# Editing a minibinder against RNA polymerase sigma24 factor

The target is RNA polymerase sigma24 factor from Actinomycetes, possibly a single domain of it.

Target sequence: MGKPEWEREYVEYVSGRLPRLHRAAYLLCADAFQADDIVQATLTSLYLSWRRAVRADNLDGYVHRILVRRFLDERRRPWARVLLGGDQVPERAAETGPGYEERDSLMAALRTLPKGQRAVIVLRYFSDLSVEATAEALGCSVGNVKSQCSRGLAALRTTLGETALGKTGWQA

Starting binder sequence: SLEEFLRETERAAEEAESLPEALEAYVAFVRGFYERGSPDDVEAFRAQRRIFLRIMERLRREQQ

Predicted starting complex, target first:
């Protein structure tokens, strides 16, 4: 049976965005297993909603909304944890992805932020969403996004130091 | 059969020469599984997870 033509568009989009999407997930989670989990959920949701997603004004914003909502859902799919228990296949050693070690200090600092501040910082500065798109993705006010950005950056400055944070280029 | 489907999908992901090809295998699995309406099958869910993890492993290697 022939595959739908729009699946090619989906694959092309995801192929171009997956490295950045996964990095955003890792910055949010600081845990390779959890990051993989929310990326998998995001790709599945995007596939199931692809035709609606491509009609959105901002496709990247649509995708990052799914990702962040999965990250912020602390109840997480309990049956997924049960099913993955005995068959989790981190290699013997670690869940840590090799290509992320050079970001360890930034990731560690982000981990100290409350989840809401971390989500705002990652969406605004790593994912390059506008304040308005970030507010929409998080379901909160623009004022809340601005406030959380300011508090998150101040906390990062304390944890990382001004020099390291300055190298990121992230500014309120 | 489900076993044939899973075997073929995992083989396709394993044999893929690029990230887009590996994603096509994942998409074929999602199409066959979720459009059939059986997302609760424990074995099918575990297979989906294995295919996805091959994609993530490829992504990590390509970022080196």
């Amino acid at each position: 049976m022939g595959k739908p033509e729009w699946e090619r568009e989906y694959v092309e989009y995801v192929s171009g965005r997956l490295p950045r999407l996964h990095r955003a997930a890792y910055l949010l989670c600081a845990d390779a297993f959890q990051a993989d989990d929310i990326v998998q959920a995001t790709l599945t949701s995007l596939y199931l909603s692809w035709r609606r997603a491509v009609r959105a004004d901002n496709l990247d914003g649509y995708v990052h909304r799914i990702l962040v909502r999965r990250f912020l859902d602390e109840r997480r799919r309990p049956w997924a944890r049960v099913l993955l228990g005995g068959d989790q296949v981190p290699e013997r050693a670690a869940e840590t992805g090799p290509g992320y070690e050079e970001r360890d200090s930034l990731m560690a600092a982000l981990r100290t932020l409350p989840k809401g501040q971390r989500a705002v910082i990652v969406l605004r500065y790593f994912s390059d969403l506008s304040v308005e798109a970030t507010a929409e993705a998080l379901g909160c006010s623009v004022g809340n996004v601005k406030s959380q950005c300011s508090r998150g950056l101040a906390a990062l400055r304390t944890t990382l130091g001004e020099t390291a944070l300055g190298k990121t280029g992230w500014q309120a | 059969s489900l076993e044939e489907f899973l075997r073929e999908t995992e083989r396709a992901a394993e044999e893929a020469e690029s990230l887009p090809e590996a994603l096509e295998a994942y998409v074929a699995f999602v199409r066959g599984f979720y459009e059939r309406g059986s997302p609760d099958d424990v074995e099918a869910f575990r297979a989906q997870r294995r295919i996805f993890l091959r994609i993530m492993e490829r992504l990590r290697r390509e970022q080196q």

All structures and effects described here are computed predictions rather than measurements, so real binding may differ.

## Step 1: V to I at position 30

V30, in the binder's second helix, rests against the target's Y47. What is the expected effect of changing it to isoleucine?

Result: The edit is expected to enhance binding, and this design becomes the incumbent, the best so far.

I30 also meets the target's Y47, and its extra carbon may fill the space beside the ring more snugly. The gain comes even though binder E24 loses a salt bridge to target K3 and binder Y34 parts from target T44.

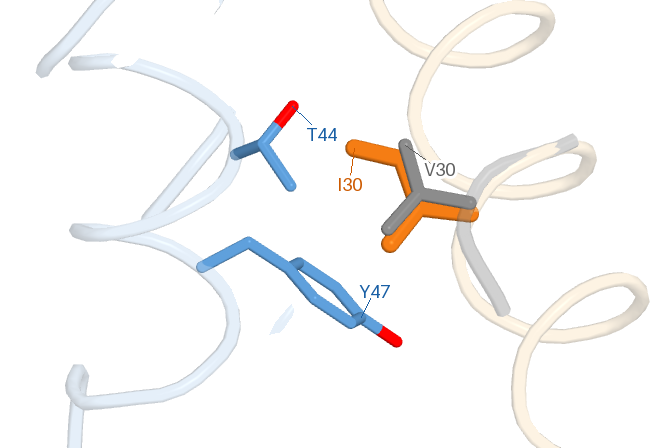
V to I at position 30 near target T44 and Y47, with the old side chain gray, the new one orange and target residues blue. These views use one predicted model apiece and draw its polar contacts as dashes; only those that persist from model to model count as bonds in the text.

## Step 2: I to R at position 30

The incumbent's I30 lies against the target's Y47. How would arginine here change the interaction?

Result: It would weaken it, according to the prediction, so I30 stays.

R30 still reaches Y47 of the target, but binder V27 no longer does, and binder Q48 loses its hydrogen bond to target T44. A new contact between binder Q63 and target P19 does not compensate. The long, charged side chain probably unsettles a patch suited to compact hydrophobic residues.

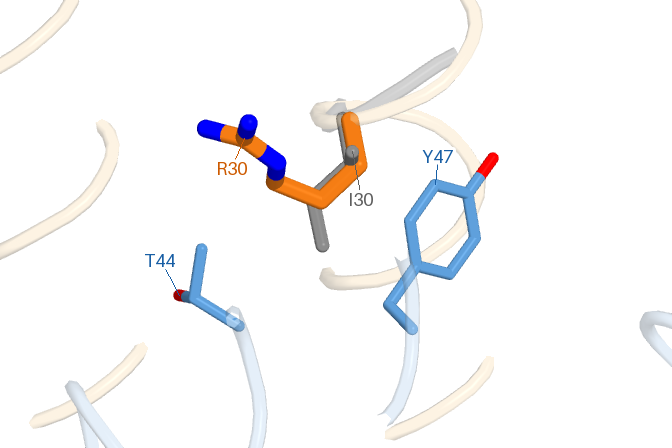
I to R at position 30 near target T44 and Y47, with the old binder laid onto the new pose.

## Step 3: F to R at position 45

F45, in the third helix, has no lasting contact with the target in the incumbent. What does arginine here do to recognition of the target?

Result: Predicted recognition improves, and R45 joins the incumbent.

The arginine lies against the target's W79 and L83. Those contacts might help, or the benefit might come from replacing an aromatic ring that has no steady partner on the target.

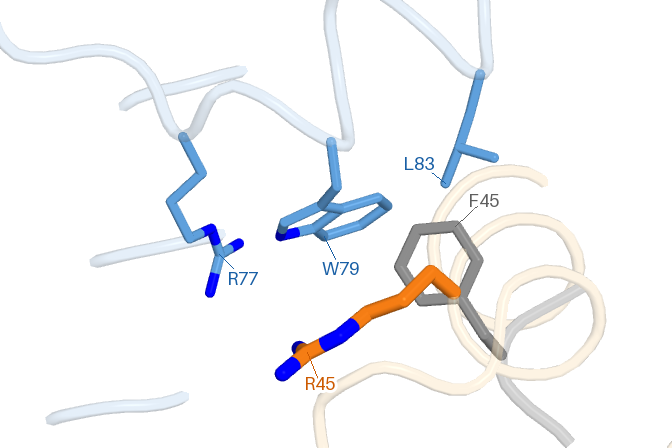
F to R at position 45, with target R77, W79 and L83.

## Step 4: Q to L at position 48

The binder's Q48, also in the third helix, forms a hydrogen bond with target T44. What would you expect from leucine?

Result: Expect roughly unchanged binding. The incumbent keeps Q48.

Leucine's side chain cannot make that bond and only grazes target Q40, while binder R45 slips off target W79. Neither lost interaction seems essential.

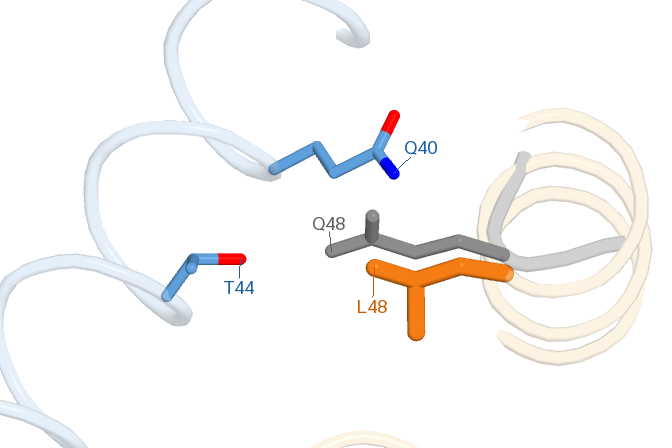
Q to L at position 48, with target Q40 and T44.

## Step 5: R to V at position 46

R46, on the same binder helix, leans on the target's L83 and hydrogen bonds to its backbone. Does a valine variant gain or lose affinity?

Result: Neither; predicted affinity is about the same, and R46 remains.

The short valine merely brushes target L83, which suggests that this contact contributes little.

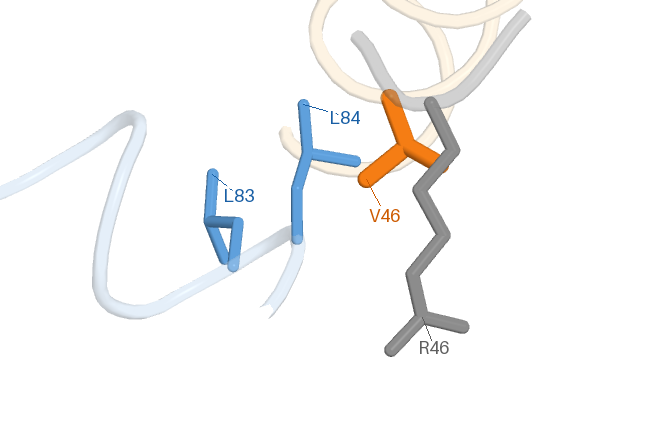
R to V at position 46, with target L83 and L84.

## Step 6: R to M at position 45

The incumbent's R45 touches target W79 and L83. Should you expect methionine to boost binding?

Result: No, expect little change. R45 is retained.

M45 finds no stable partner on the target, yet does about as well. The gain in step 3 may therefore owe more to removing phenylalanine than to arginine's charge or contacts.

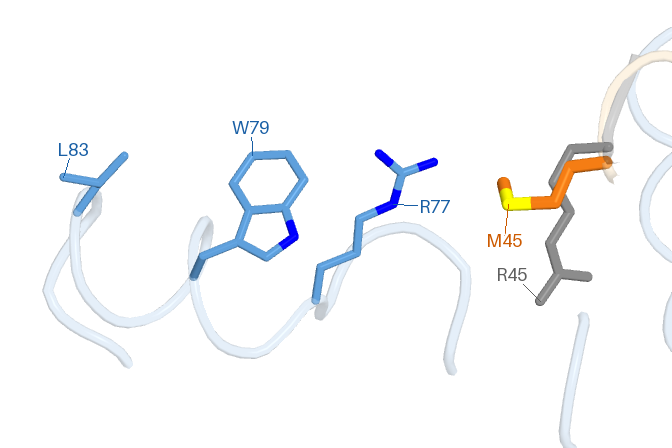
R to M at position 45, with target R77, W79 and L83.

## Step 7: F to I at position 52

From the binder's third helix, F52 spreads across target D36, V39 and Q40. What effect is isoleucine expected to have?

Result: It is expected to diminish binding, so F52 stays.

Of those target residues, I52 reaches only Q40. Binder M56 picks up target V39, but the smaller, branched isoleucine apparently cannot replace the broad surface of the ring.

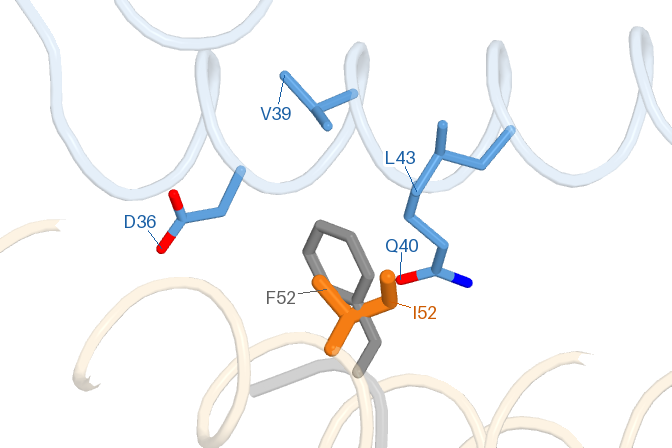
F to I at position 52, with target D36, V39, Q40 and L43.

## Step 8: R to K at position 45

Lysine keeps the positive charge of binder R45, which sits against target W79 and L83. How would this swap change the interaction?

Result: It likely wouldn't, by this prediction, and the incumbent stands.

Like methionine, K45 makes no persistent contact with the target. Several flexible side chains seem to serve equally well here, whether or not they touch it.

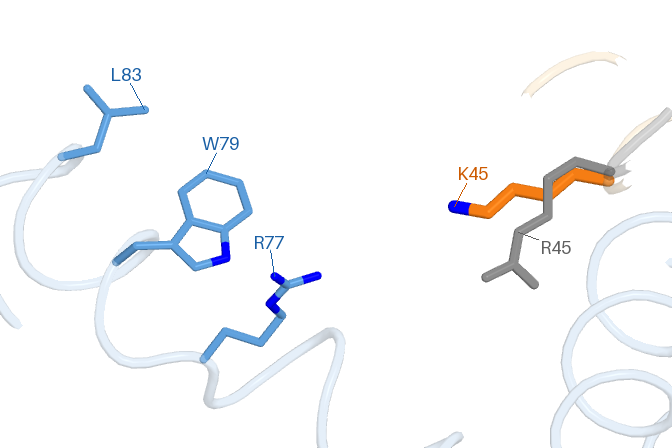
R to K at position 45, with target R77, W79 and L83.

## Step 9: L to S at position 23

L23, in the binder's second helix, nestles against target V11, V14 and S15. How does serine affect recognition?

Result: Predicted recognition suffers badly. L23 is kept.

S23 hydrogen bonds to target S15 but abandons the valines. Binder L19 and P20 gain contacts with target P19 and S15, respectively. These additions are probably poor compensation for the hydrophobic surface that leucine buries.

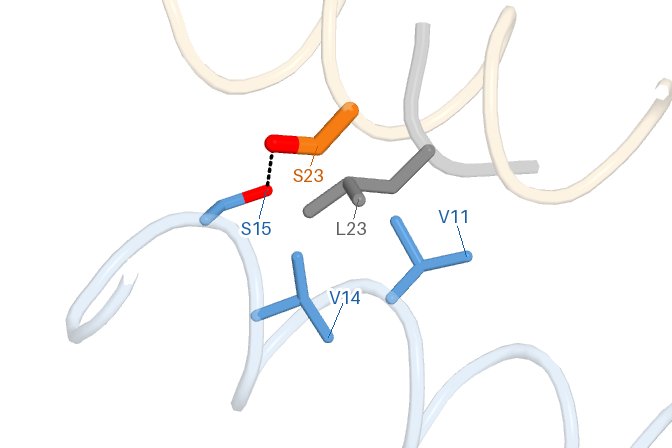
L to S at position 23, with target V11, V14 and S15.

## Step 10: V to L at position 27

One turn along the binder helix, V27 sits among target E7, Y10 and Y47. What would you expect if it became leucine?

Result: Expect much weaker binding. The edit is dropped.

L27 touches the same target residues, and elsewhere binder R45 leaves target W79, a loss tolerated before. The contacts alone do not explain the decline; perhaps leucine is too bulky for the space.

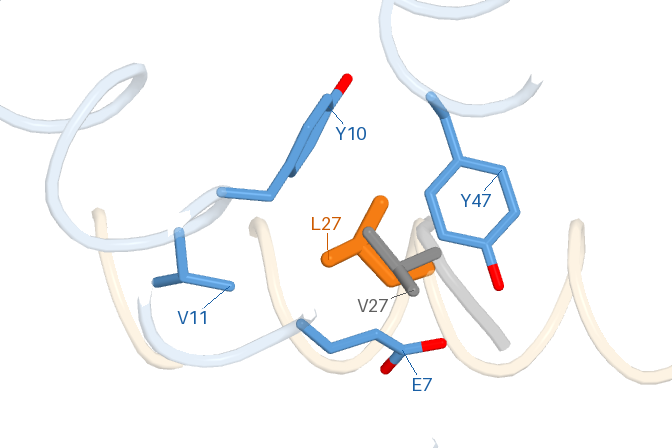
V to L at position 27, with target E7, Y10, V11 and Y47.

## Step 11: V to A at position 27

Alanine shortens binder V27, the neighbour of target E7, Y10 and Y47, to a methyl group. Does this variant gain or lose affinity?

Result: It gains predicted affinity and becomes the incumbent, carrying A27, I30 and R45.

A27 keeps the same neighbours. Binder R31 trades its packing against target E7 for P4 and Y47, while keeping the E7 salt bridge. Binder F52 now reaches target L43, and binder R45 leaves target W79. A smaller residue plausibly lets the helices settle closer to the target.

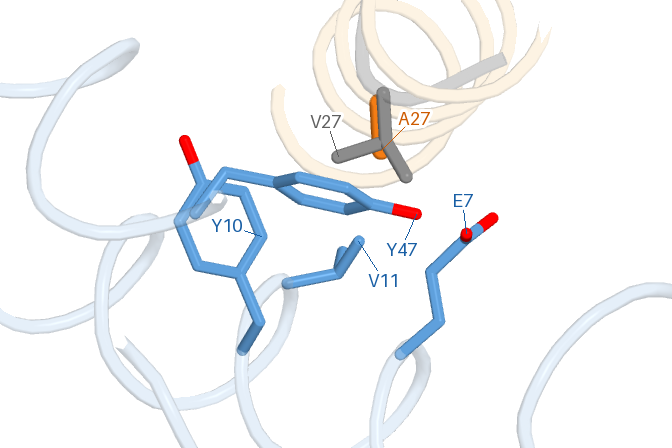
V to A at position 27, with target E7, Y10, V11 and Y47.

## Step 12: Q to L at position 48

In the new incumbent, Q48 still hydrogen bonds to target T44. Should you expect leucine to boost binding in this setting?

Result: No, expect essentially no change. Q48 remains.

L48 only skims target Q40 and T44. As in step 4, the hydrogen bond appears dispensable.

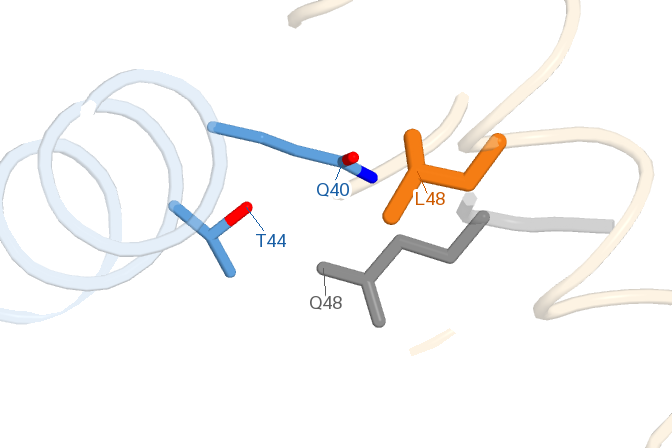
Q to L at position 48, with target Q40 and T44.

## Step 13: Y to N at position 34

Y34, late in the binder's second helix, rests on target L48. What is the expected effect of asparagine?

Result: It is expected to have little effect on binding, and Y34 stays.

N34 still touches target L48, although binder R31 loses contact with target P4. An aromatic ring seems unnecessary here.

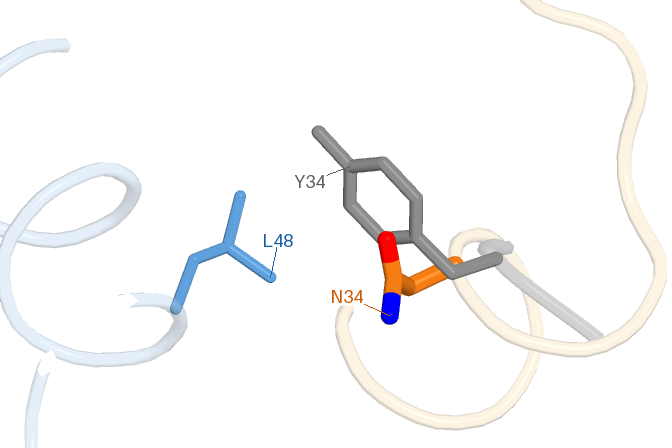
Y to N at position 34, with target L48.

## Step 14: R to P at position 31

R31, within the binder's second helix, forms a salt bridge with target E7 and lies along K3, P4 and Y47. How would proline change the interaction?

Result: It would greatly weaken the modelled interaction, so R31 is kept.

P31 retains only target Y47. Proline also lacks the backbone hydrogen that helical hydrogen bonding needs, so lost contacts and a strained helix may both contribute.

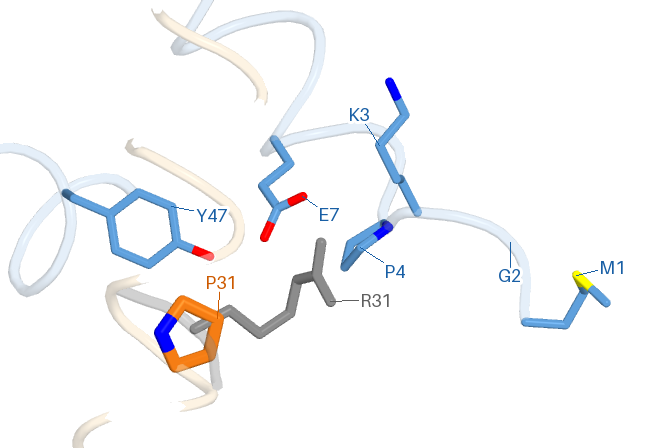
R to P at position 31, with target residues including K3, P4, E7 and Y47.

## Step 15: L to E at position 59

L59, late in the binder's third helix, contacts target L18, P19 and H22. What does glutamate do to recognition?

Result: Predicted recognition looks essentially the same. The incumbent keeps L59.

E59 still lies against target L18 and P19, and now hydrogen bonds to H22. Binder Q63 gains target P19, while binder R31 loses target P4. The new polar bond may offset the loss of hydrophobic character.

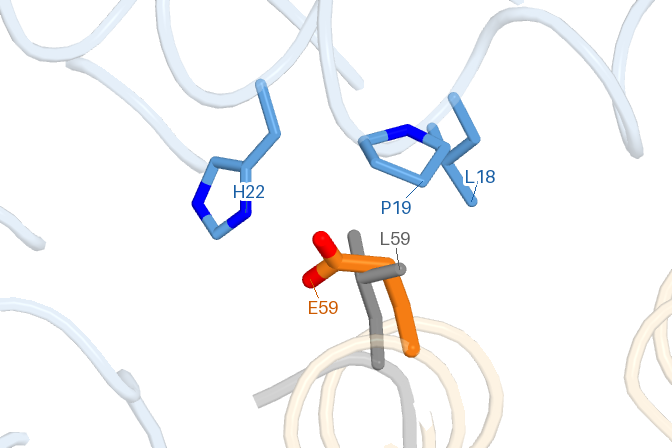
L to E at position 59, with target L18, P19 and H22.

## Step 16: A to F at position 27

The incumbent's A27 faces target E7, Y10 and Y47. What would you expect from phenylalanine?

Result: Expect far weaker binding. A27 stays.

F27 contacts target Y10, L43 and Y47 but leaves E7. Binder R31 loses target Y47, and binder Q48 loses its bond to target T44. Binder E24 gains a salt bridge to target K3, and binder Y26 a hydrogen bond to target Q40. This reshuffling suggests that the ring wedges the binder out of its close fit.

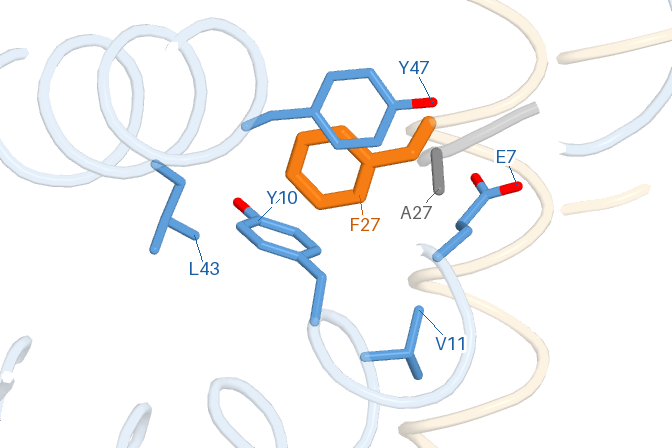
A to F at position 27, with target E7, Y10, V11, L43 and Y47.

## The final design and what the target wants

The best design is the incumbent from step 11, which combines V to A at position 27, V to I at position 30 and F to R at position 45. It is predicted to bind far better than the start, with a confidently modelled interface.

Final binder sequence: SLEEFLRETERAAEEAESLPEALEAYAAFIRGFYERGSPDDVEARRAQRRIFLRIMERLRREQQ

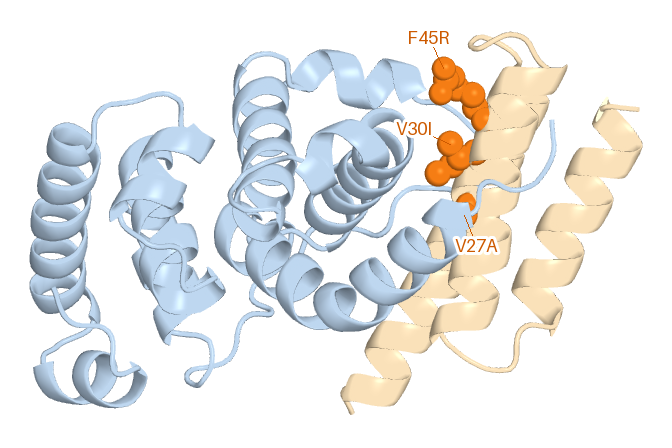
The final complex, with the target pale blue, the binder pale orange and the side chains that differ from the start as orange spheres.

The predictions favor a close fit along the binder's second helix. That means hydrophobic leucine at position 23 against target V14 and S15, small alanine at 27 beside target Y10 and Y47, and isoleucine at 30 against target T44, Y47 and L48. Arginine at 31 pairs with target E7, though it is compared only with proline.

On the third helix, they favor a broad aromatic ring at position 52. Binder R49, R50 and R60 form salt bridges with target D37, D87 and D36, respectively, but no edit tests their importance. Binder positions 34, 46, 48 and 59 tolerate the replacements tried, and 45 accepts arginine, lysine or methionine.

The predictions argue against serine at binder position 23, bulk at 27, arginine at 30, proline at 31, phenylalanine at 45 and trading the ring at 52 for isoleucine.